Q: What surface does this nanobody cover on its target, an IDEAL domain-containing protein from Bacillaceae?

Target: MALQVGDWVYCVNVHQHTFGWLGFIEWIRPPECSVIFVRTRSNQPTRQERRMLLRYLEPAGIEGDWTSSELDVLINLALDTRDEEWFRDLIRRKGSDWVGNAL

Starting nanobody: QVQLQESGGGLVQAGGSLRLSCAASGYIFRFNVMGWYRQAPGKEREFVAAILRSGRTEYADSVKGRFTISRDNAKNTVYLQMNSLKPEDTAVYYCAAYRFRPTGPSEYWGQGTQVTVSS

Backbone model:
């Protein structure tokens, strides 16, 4: 379960302004990292860099219970950020042969 | 529709113990964070303890060493073991759970359970 650069994460620190925000890891220097947040807690677009302790981040997409529409949100985010590996993983989870006819 | 139901509150003498439980009903979810907050009369709600899905725990300084939070992920239930209770622990204790979804976070609260610690 080691986090890596480029991983999409949620902030789970209840004391932090960014609690519940979604972003991706820009660099890691344990025990901390830098996260570029792209969605606020109210699901509004943003682009804010924050230094974070790794222990307050959880991978986005480690659960298998997201709905098809929720997967579509993450698929679009993976496309917008050109994260091909994440995109392919999300498509696999959706259980379809959707292979980017729209790409 | 998720509902949180607290139990285990009551009256206890100083130095005593209580164990609070909070069970989620509705869909079976894996919450990212579950925790406890408390509110004494005339005061703002304050953080008590939280447990992350990883199992890592956080505590307010005022309860560290006396309170222990734990979670049963299979039952979506969080527990708060409160030892060495003091009169200043008297409050309504609220269970909270957070689930982060791509469409936005969901935040759930129980209705509260009263804890009263007498001298």
């Amino acid at each position: 379960m080691a986090l890596q650069v480029g991983d999409w994460v949620y902030c789970v620190n209840v004391h932090q302004h960014t609690f519940g925000w979604l972003g991706f890891i820009e660099w890691i220097r344990p025990p901390e990292c830098s996260v570029i947040f792209v969605r606020t807690r109210s699901n509004q677009p943003t682009r804010q860099e924050r230094r974070m302790l790794l222990r307050y981040l959880e991978p986005a997409g480690i659960e298998g219970d997201w709905t098809s529409s929720e997967l579509d949100v993450l698929i679009n985010l993976a496309l917008d950020t050109r994260d091909e590996e994440w995109f392919r993983d999300l498509i696999r989870r959706k259980g379809s042969d959707w292979v980017g006819n729209a790409l | 529709q998720v509902q949180l139901q607290e139990s285990g509150g009551g009256l206890v003498q100083a130095g005593g113990s209580l164990r609070l439980s909070c069970a989620a009903s509705g869909y079976i979810f894996r919450f990212n964070v579950m925790g406890w907050y408390r509110q004494a009369p005339g005061k703002e709600r304050e953080f008590v303890a939280a447990i992350l899905r990883s199992g890592r725990t956080e505590y307010a300084d005022s309860v560290k060493g006396r309170f222990t939070i734990s979670r049963d992920n299979a039952k979506n239930t969080v527990y708060l073991q409160m030892n060495s209770l003091k009169p200043e622990d008297t409050a309504v204790y609220y269970c909270a759970a957070y689930r982060f979804r791509p469409t936005g976070p969901s935040e759930y609260w129980g209705q509260g359970t009263q804890v009263t610690v007498s001298s």

A: It covers two largely hydrophobic patches, one around target Y10, V12 and F19, the other around W66, V73 and L74. It also meets charged target residues, including R41, R55, E58 and E70. Numbering runs sequentially along each chain, without an antibody scheme. The complexes are modelled, and every binding outcome is predicted from them rather than measured.

Q: Binder L52 rests on target V12, while T103 touches target E70 and hydrogen-bonds through its backbone to N43. Does binding survive L52Y and T103D intact?

A: No, it is predicted to weaken, so the start remains the running best. No reliable pose emerges. Tyrosine may crowd its site, or aspartate may repel target E70.

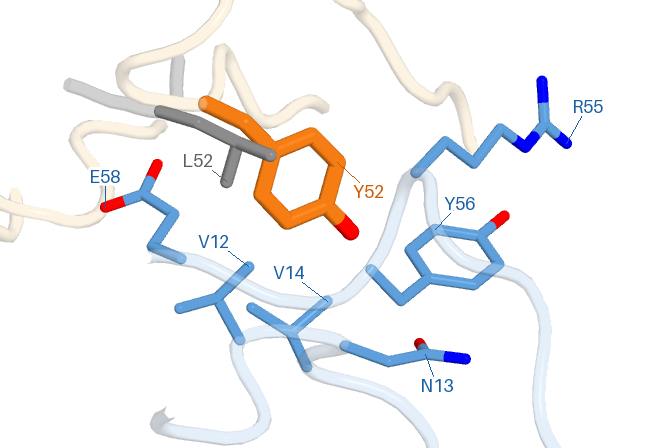
L52Y near target V12, V14 and Y56, with the old side chain gray, the new one orange and target residues blue. In every panel, a dashed line is a polar contact in that particular model; the discussion ignores those that don't recur across predictions.

Q: Binder F100 covers target Y10, V12, F19 and G20, and P105 leans on target R41. Would ordering F100V with P105E give me a better binder?

A: No, a worse one is predicted, and its placement is uncertain. Valine may be too short to cover the hydrophobic patch, though neither change is isolated.

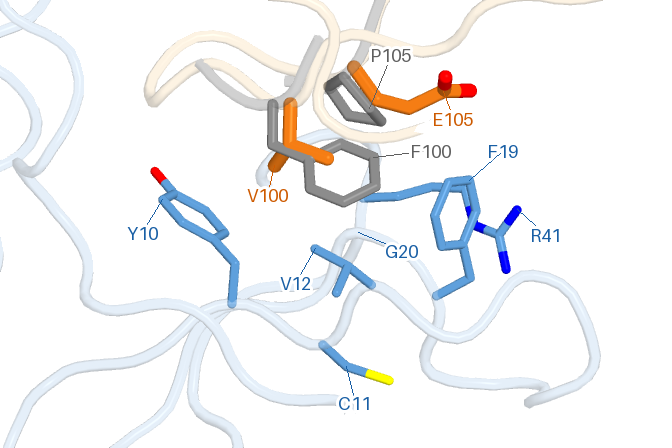
F100V and P105E with target Y10, V12, F19 and R41.

Q: Binder E58 touches and hydrogen-bonds to target Y56, and P105 still lies against target R41. E58D with P105S: keep or toss?

A: Keep; predicted binding improves greatly, making this the running best. Binder D58 hydrogen-bonds to target H15, and S105 to the backbone of target R41. Serine offers a backbone NH that proline lacks, which plausibly helps, but either change could account for the gain.

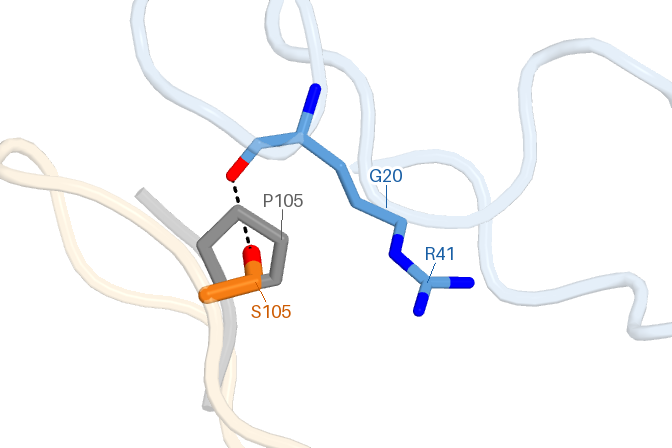
P105S beside target G20 and R41.

Q: Binder R56 sits against the like-charged target R55, Y98 touches target F19, and S106 has no lasting contact. Are R56D, Y98F and S106Y together expected to enhance or reduce affinity?

A: They are expected to enhance it, and all three enter the running best. Binder D56 and D58 form salt bridges with target R55, and the backbone of binder T57 hydrogen-bonds to it. D58 also trades target H15 for Y56. Binder F98 stays on target F19, while Y106 finds no steady partner. Turning repulsion into attraction is the likeliest explanation, though not an isolated one.

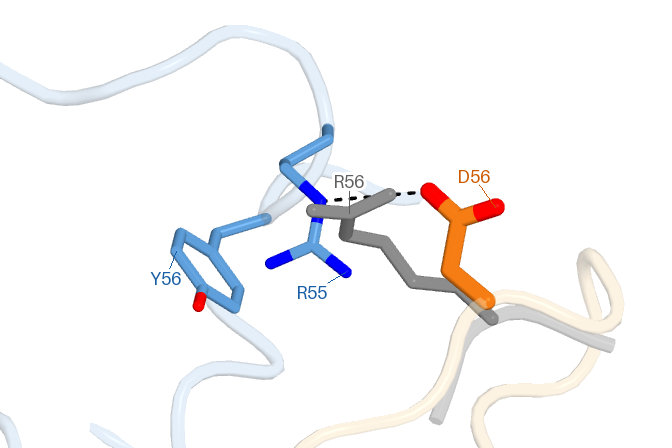
R56D beside target R55 and Y56.

Q: Binder P102 nestles among target W66, E70, V73 and L74. Can P102Q be regarded as beneficial?

A: No, it is predicted to be strongly detrimental. The pose shifts, and glutamine gives up that packing, making a backbone hydrogen bond to target Y10. A flexible polar side chain probably suits this greasy site less than proline's compact ring.

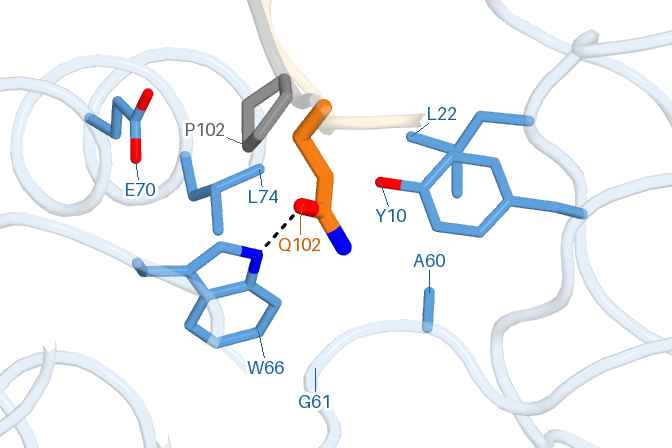
P102Q among target Y10, W66, E70 and L74.

Q: Binder L52 touches target V12, R101 pairs with target D65 and E70, and P102 occupies the patch by target W66. What is the expected effect of L52I, R101T and P102I?

A: They are expected to diminish binding. Both isoleucines keep the old packing partners, and I102 adds target L22, but T101 cannot form salt bridges. Losing that charge pairing, or proline's rigidity, may outweigh the added contact.

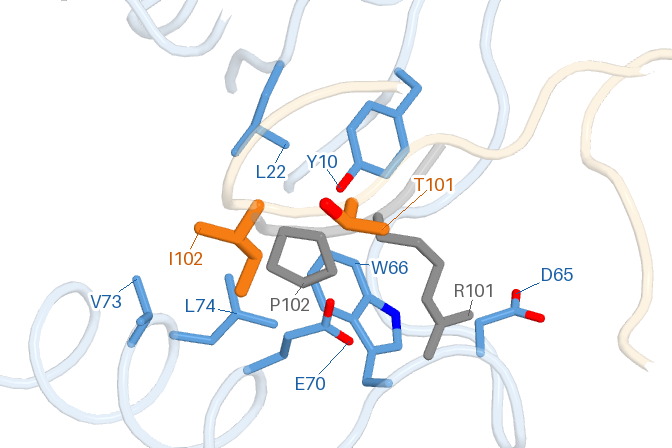
P102I and R101T with target L22, D65, W66 and E70.

Q: Binder D56 pairs with target R55, and R99 only grazes target D65. Does binding survive D56N and R99Y intact?

A: No, the prediction is weaker binding. Binder N56 touches target R55 without a salt bridge, and Y99 meets target W86 in a shifted pose. Either the lost charge or the repositioning could be responsible.

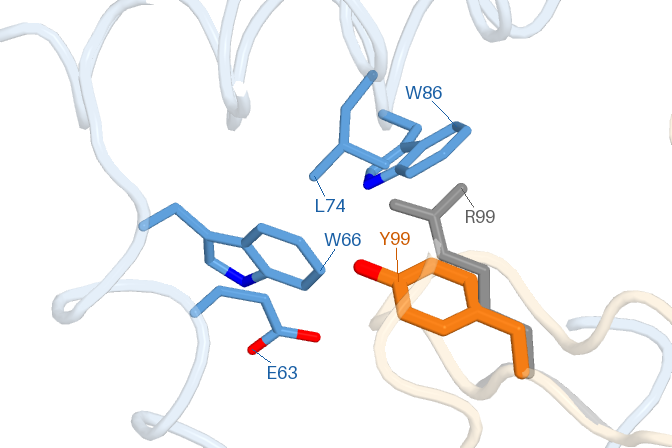
R99Y near target W66 and W86, with the old binder laid onto the new pose.

Q: Binder V33 contacts target V12 and F19, and F98 also meets that F19. Would V33T with F98W give me a better binder?

A: No, a worse one is expected. Binder T33 hydrogen-bonds to the backbone of target V12, and W98 reaches target V14, but binder T57 and D58 lose their bonds to target R55 and Y56. The larger ring may nudge the binder away from that network.

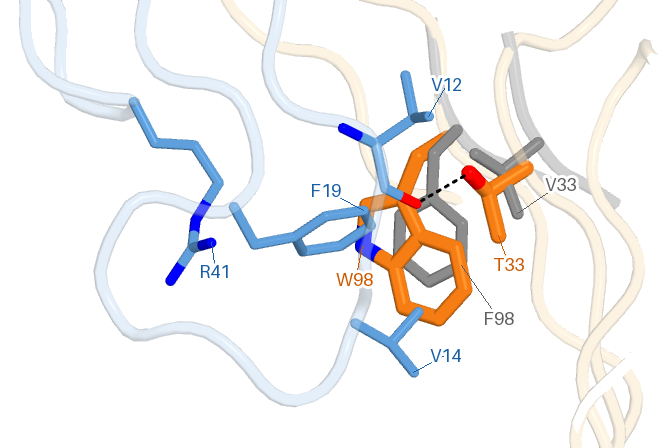
V33T and F98W with target V12, V14 and F19.

Q: Binder T57 hydrogen-bonds through its backbone to target R55. T57S: keep or toss?

A: Either. Predicted binding is about the same, and the running best retains threonine. Serine only brushes target R55, suggesting that this hydrogen bond matters little by itself.

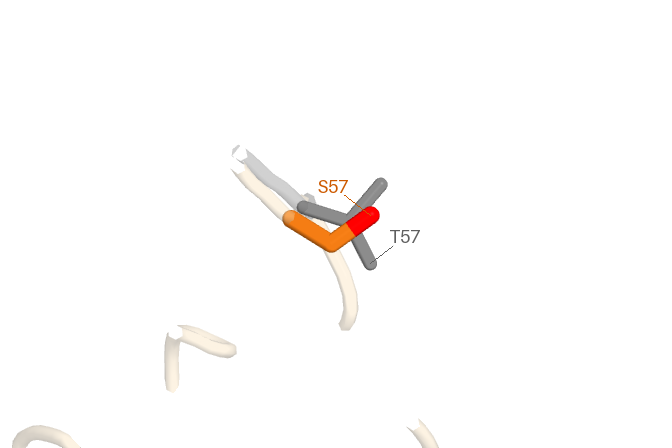
T57S, with no target residue close enough to be drawn.

Q: Binder R53 forms salt bridges with target E58 and E63, D58 bonds to target R55 and Y56, and P102 sits by target W66. Should R53V, D58Y and P102N enhance or reduce affinity?

A: They are expected to reduce it sharply. There is no trustworthy pose to interpret, but removing two paired charges while putting a polar group on a hydrophobic patch could all contribute.

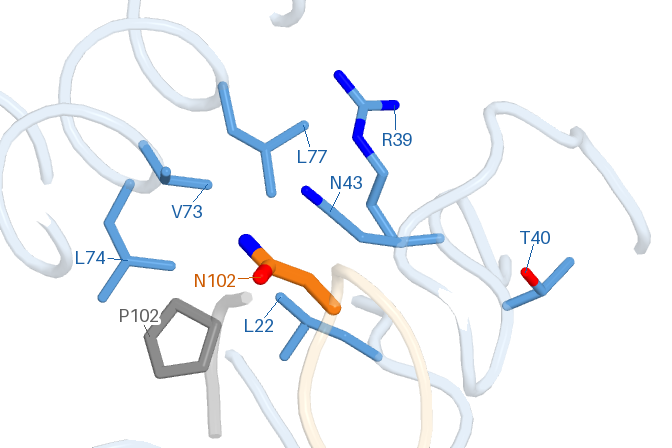
P102N near target N43, V73 and L74, with the variant laid onto the earlier design's pose.

Q: Besides those salt bridges, binder R53 lies against target I62. Can R53K be regarded as beneficial?

A: No, it is predicted to be inconsequential, so arginine stays. Lysine loses the salt bridges but touches target E58 and makes a backbone hydrogen bond to it. Those bridges therefore seem replaceable.

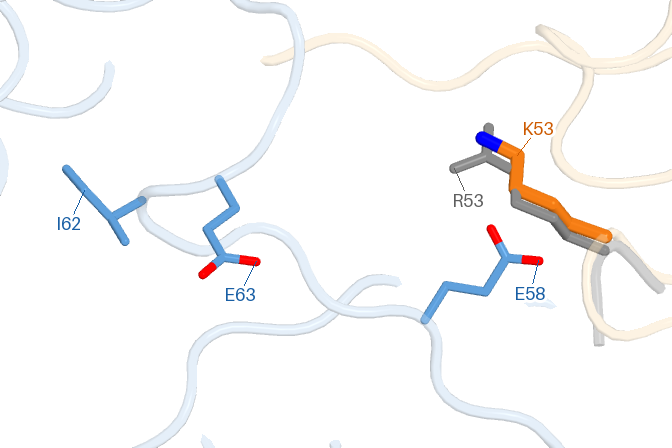
R53K beside target E58, I62 and E63.

Q: Binder R99 makes only glancing contact with target D65. What is the expected effect of R99D?

A: It is expected to enhance binding, and it joins the running best. D99 has no steady target contact, while binder R101 settles against target W66 and loses its salt bridge to target D65. These contacts do not clearly explain the gain.

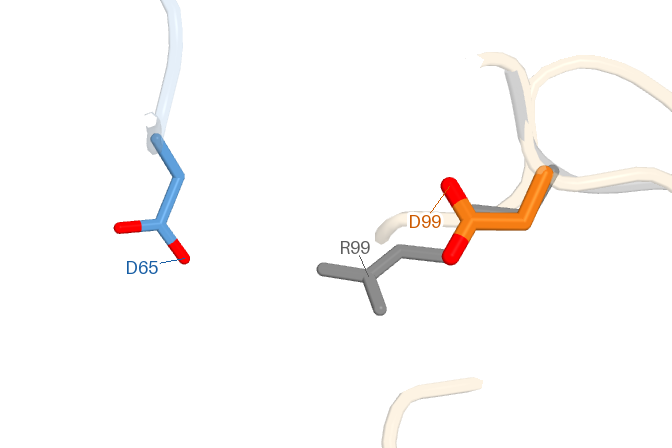
R99D near target D65.

Q: Binder N32 hydrogen-bonds to target E58, and P102 fits against target W66, E70, V73 and L74. Does binding survive N32S and P102L intact?

A: No, predicted binding weakens greatly. S32 keeps its bond, whereas L102 gains target Y10, L22 and R39 but loses V73. Neighbouring binder R101 loses its packing on target W66 and E70, so replacing proline may distort the CDR3 loop.

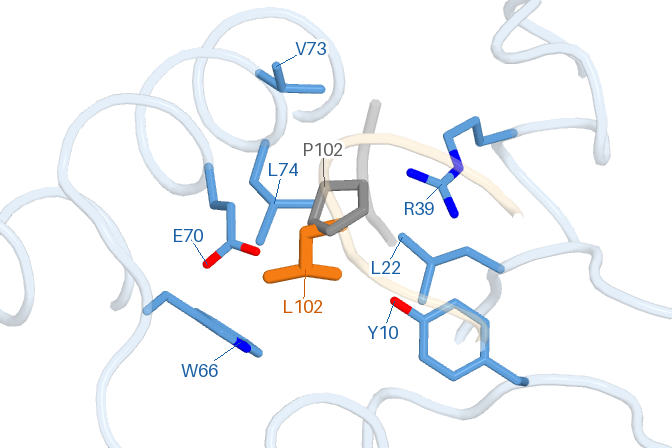
P102L among target L22, R39, W66 and V73.

Q: Binder F100 covers target Y10, V12, F19 and G20, and E107 pairs with target R41. Would ordering F100L with E107D give me a better binder?

A: No, an equivalent one is predicted, and the running best stands. Leucine loses only target V12, and aspartate preserves the salt bridge. A sizeable hydrophobic side chain and a negative charge apparently suffice here.

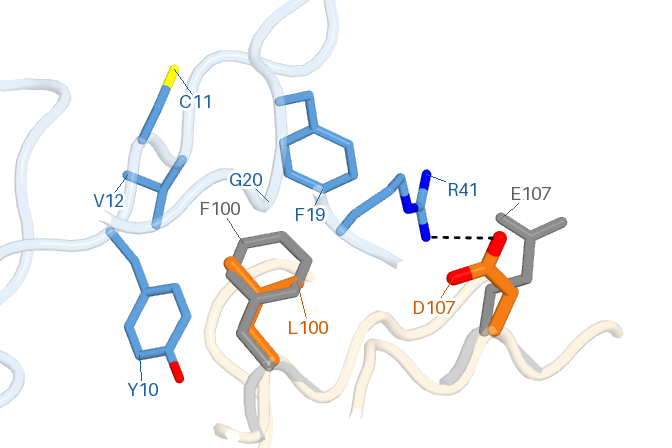
F100L and E107D with target Y10, V12, F19 and R41.

Q: Binder V33 and L52 share target V12, and S105 pairs backbones with target R41. V33T, L52P and S105R: keep or toss?

A: Toss; predicted binding is far worse. T33 and P52 still reach target V12, but R105 brings positive charge beside target R41, which loses its salt bridge to binder E107. Repulsion is a plausible cause, and proline may also strain CDR2.

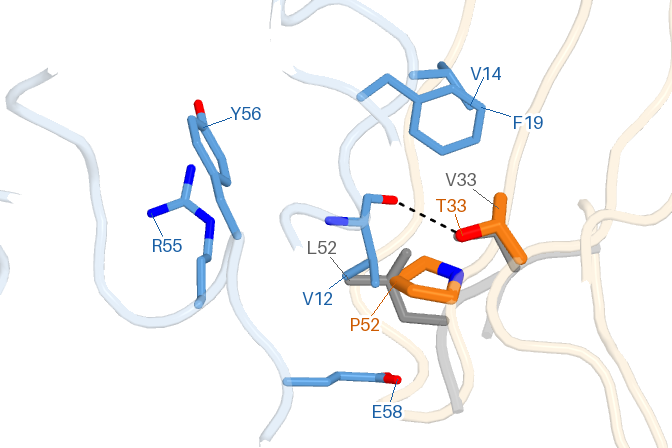
V33T and L52P with target V12, V14 and F19.

Q: Binder T103 lightly brushes target N43, E70 and V73. Is T103H expected to enhance or reduce affinity?

A: It is expected to reduce it greatly. H103 hydrogen-bonds to target N43 and S69 and presses against E70, while binder D58 swaps target Y56 for H15. The added contacts do not explain such a loss, though the bulkier ring may be hard to accommodate.

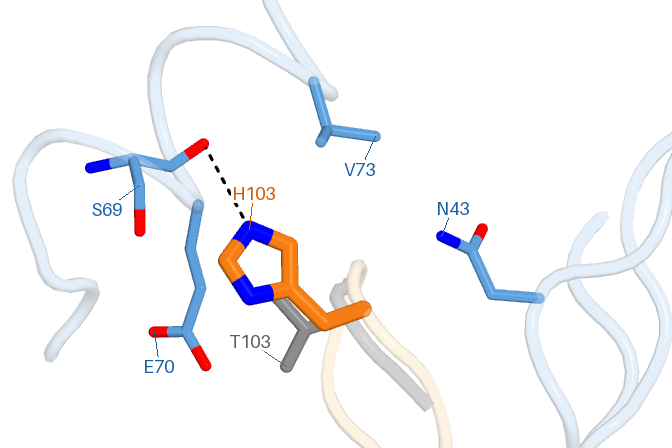
T103H beside target N43, S69, E70 and V73.

Q: Binder N32 bonds to target E58, V33 touches target V12 and F19, and S105 holds target R41. Can N32R, V33F and S105Y be regarded as beneficial?

A: No, they are predicted to be strongly detrimental. R32 gains a salt bridge to target E58, and F33 moves from target V12 to V14. Target R41 loses both its backbone bond to binder position 105 and its salt bridge to binder E107. Three larger side chains may overfill the interface.

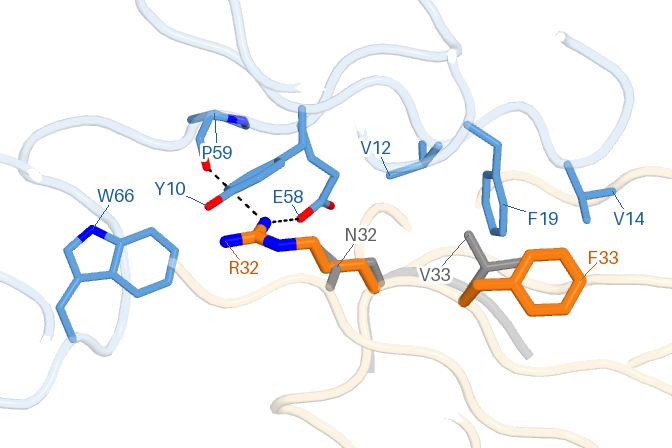
N32R and V33F with target V12, V14, F19 and E58.

Q: Which design comes out best overall?

A: The one carrying R56D, E58D, Y98F, R99D, P105S and S106Y. It is predicted to bind far better than the start, with a confidently modelled interface.

Its sequence: QVQLQESGGGLVQAGGSLRLSCAASGYIFRFNVMGWYRQAPGKEREFVAAILRSGDTDYADSVKGRFTISRDNAKNTVYLQMNSLKPEDTAVYYCAAFDFRPTGSYEYWGQGTQVTVSS

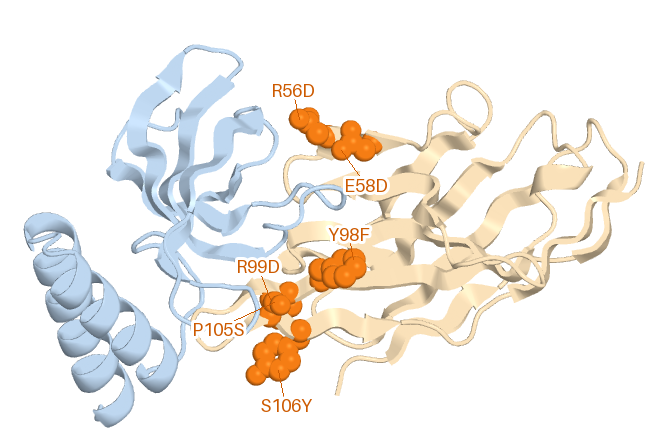
The whole final complex, with the target pale blue, the binder pale orange and side chains that differ from the start as orange spheres.

Q: What does this target want from a binder?

A: The predictions favor hydrophobic cover for the patch around target V12 and F19, supplied by binder V33, L52, F98 and phenylalanine or leucine at 100. They favor proline at binder 102 against target W66, V73 and L74, with binder R101 alongside, pairing with target E70.

Around the target's arginines, they favor acids: binder D56 and D58 for R55, and either acid at 107 for R41, with a small serine at 105 for backbone pairing. Aspartate is also favored at binder 99 for unclear reasons, while 53 tolerates lysine and 57 serine.

They argue against replacing binder P102 or putting histidine at 103. With less certainty, since those changes come in groups, they also disfavor positive charge facing the target's arginines and extra bulk at binder 33, 98 or 105.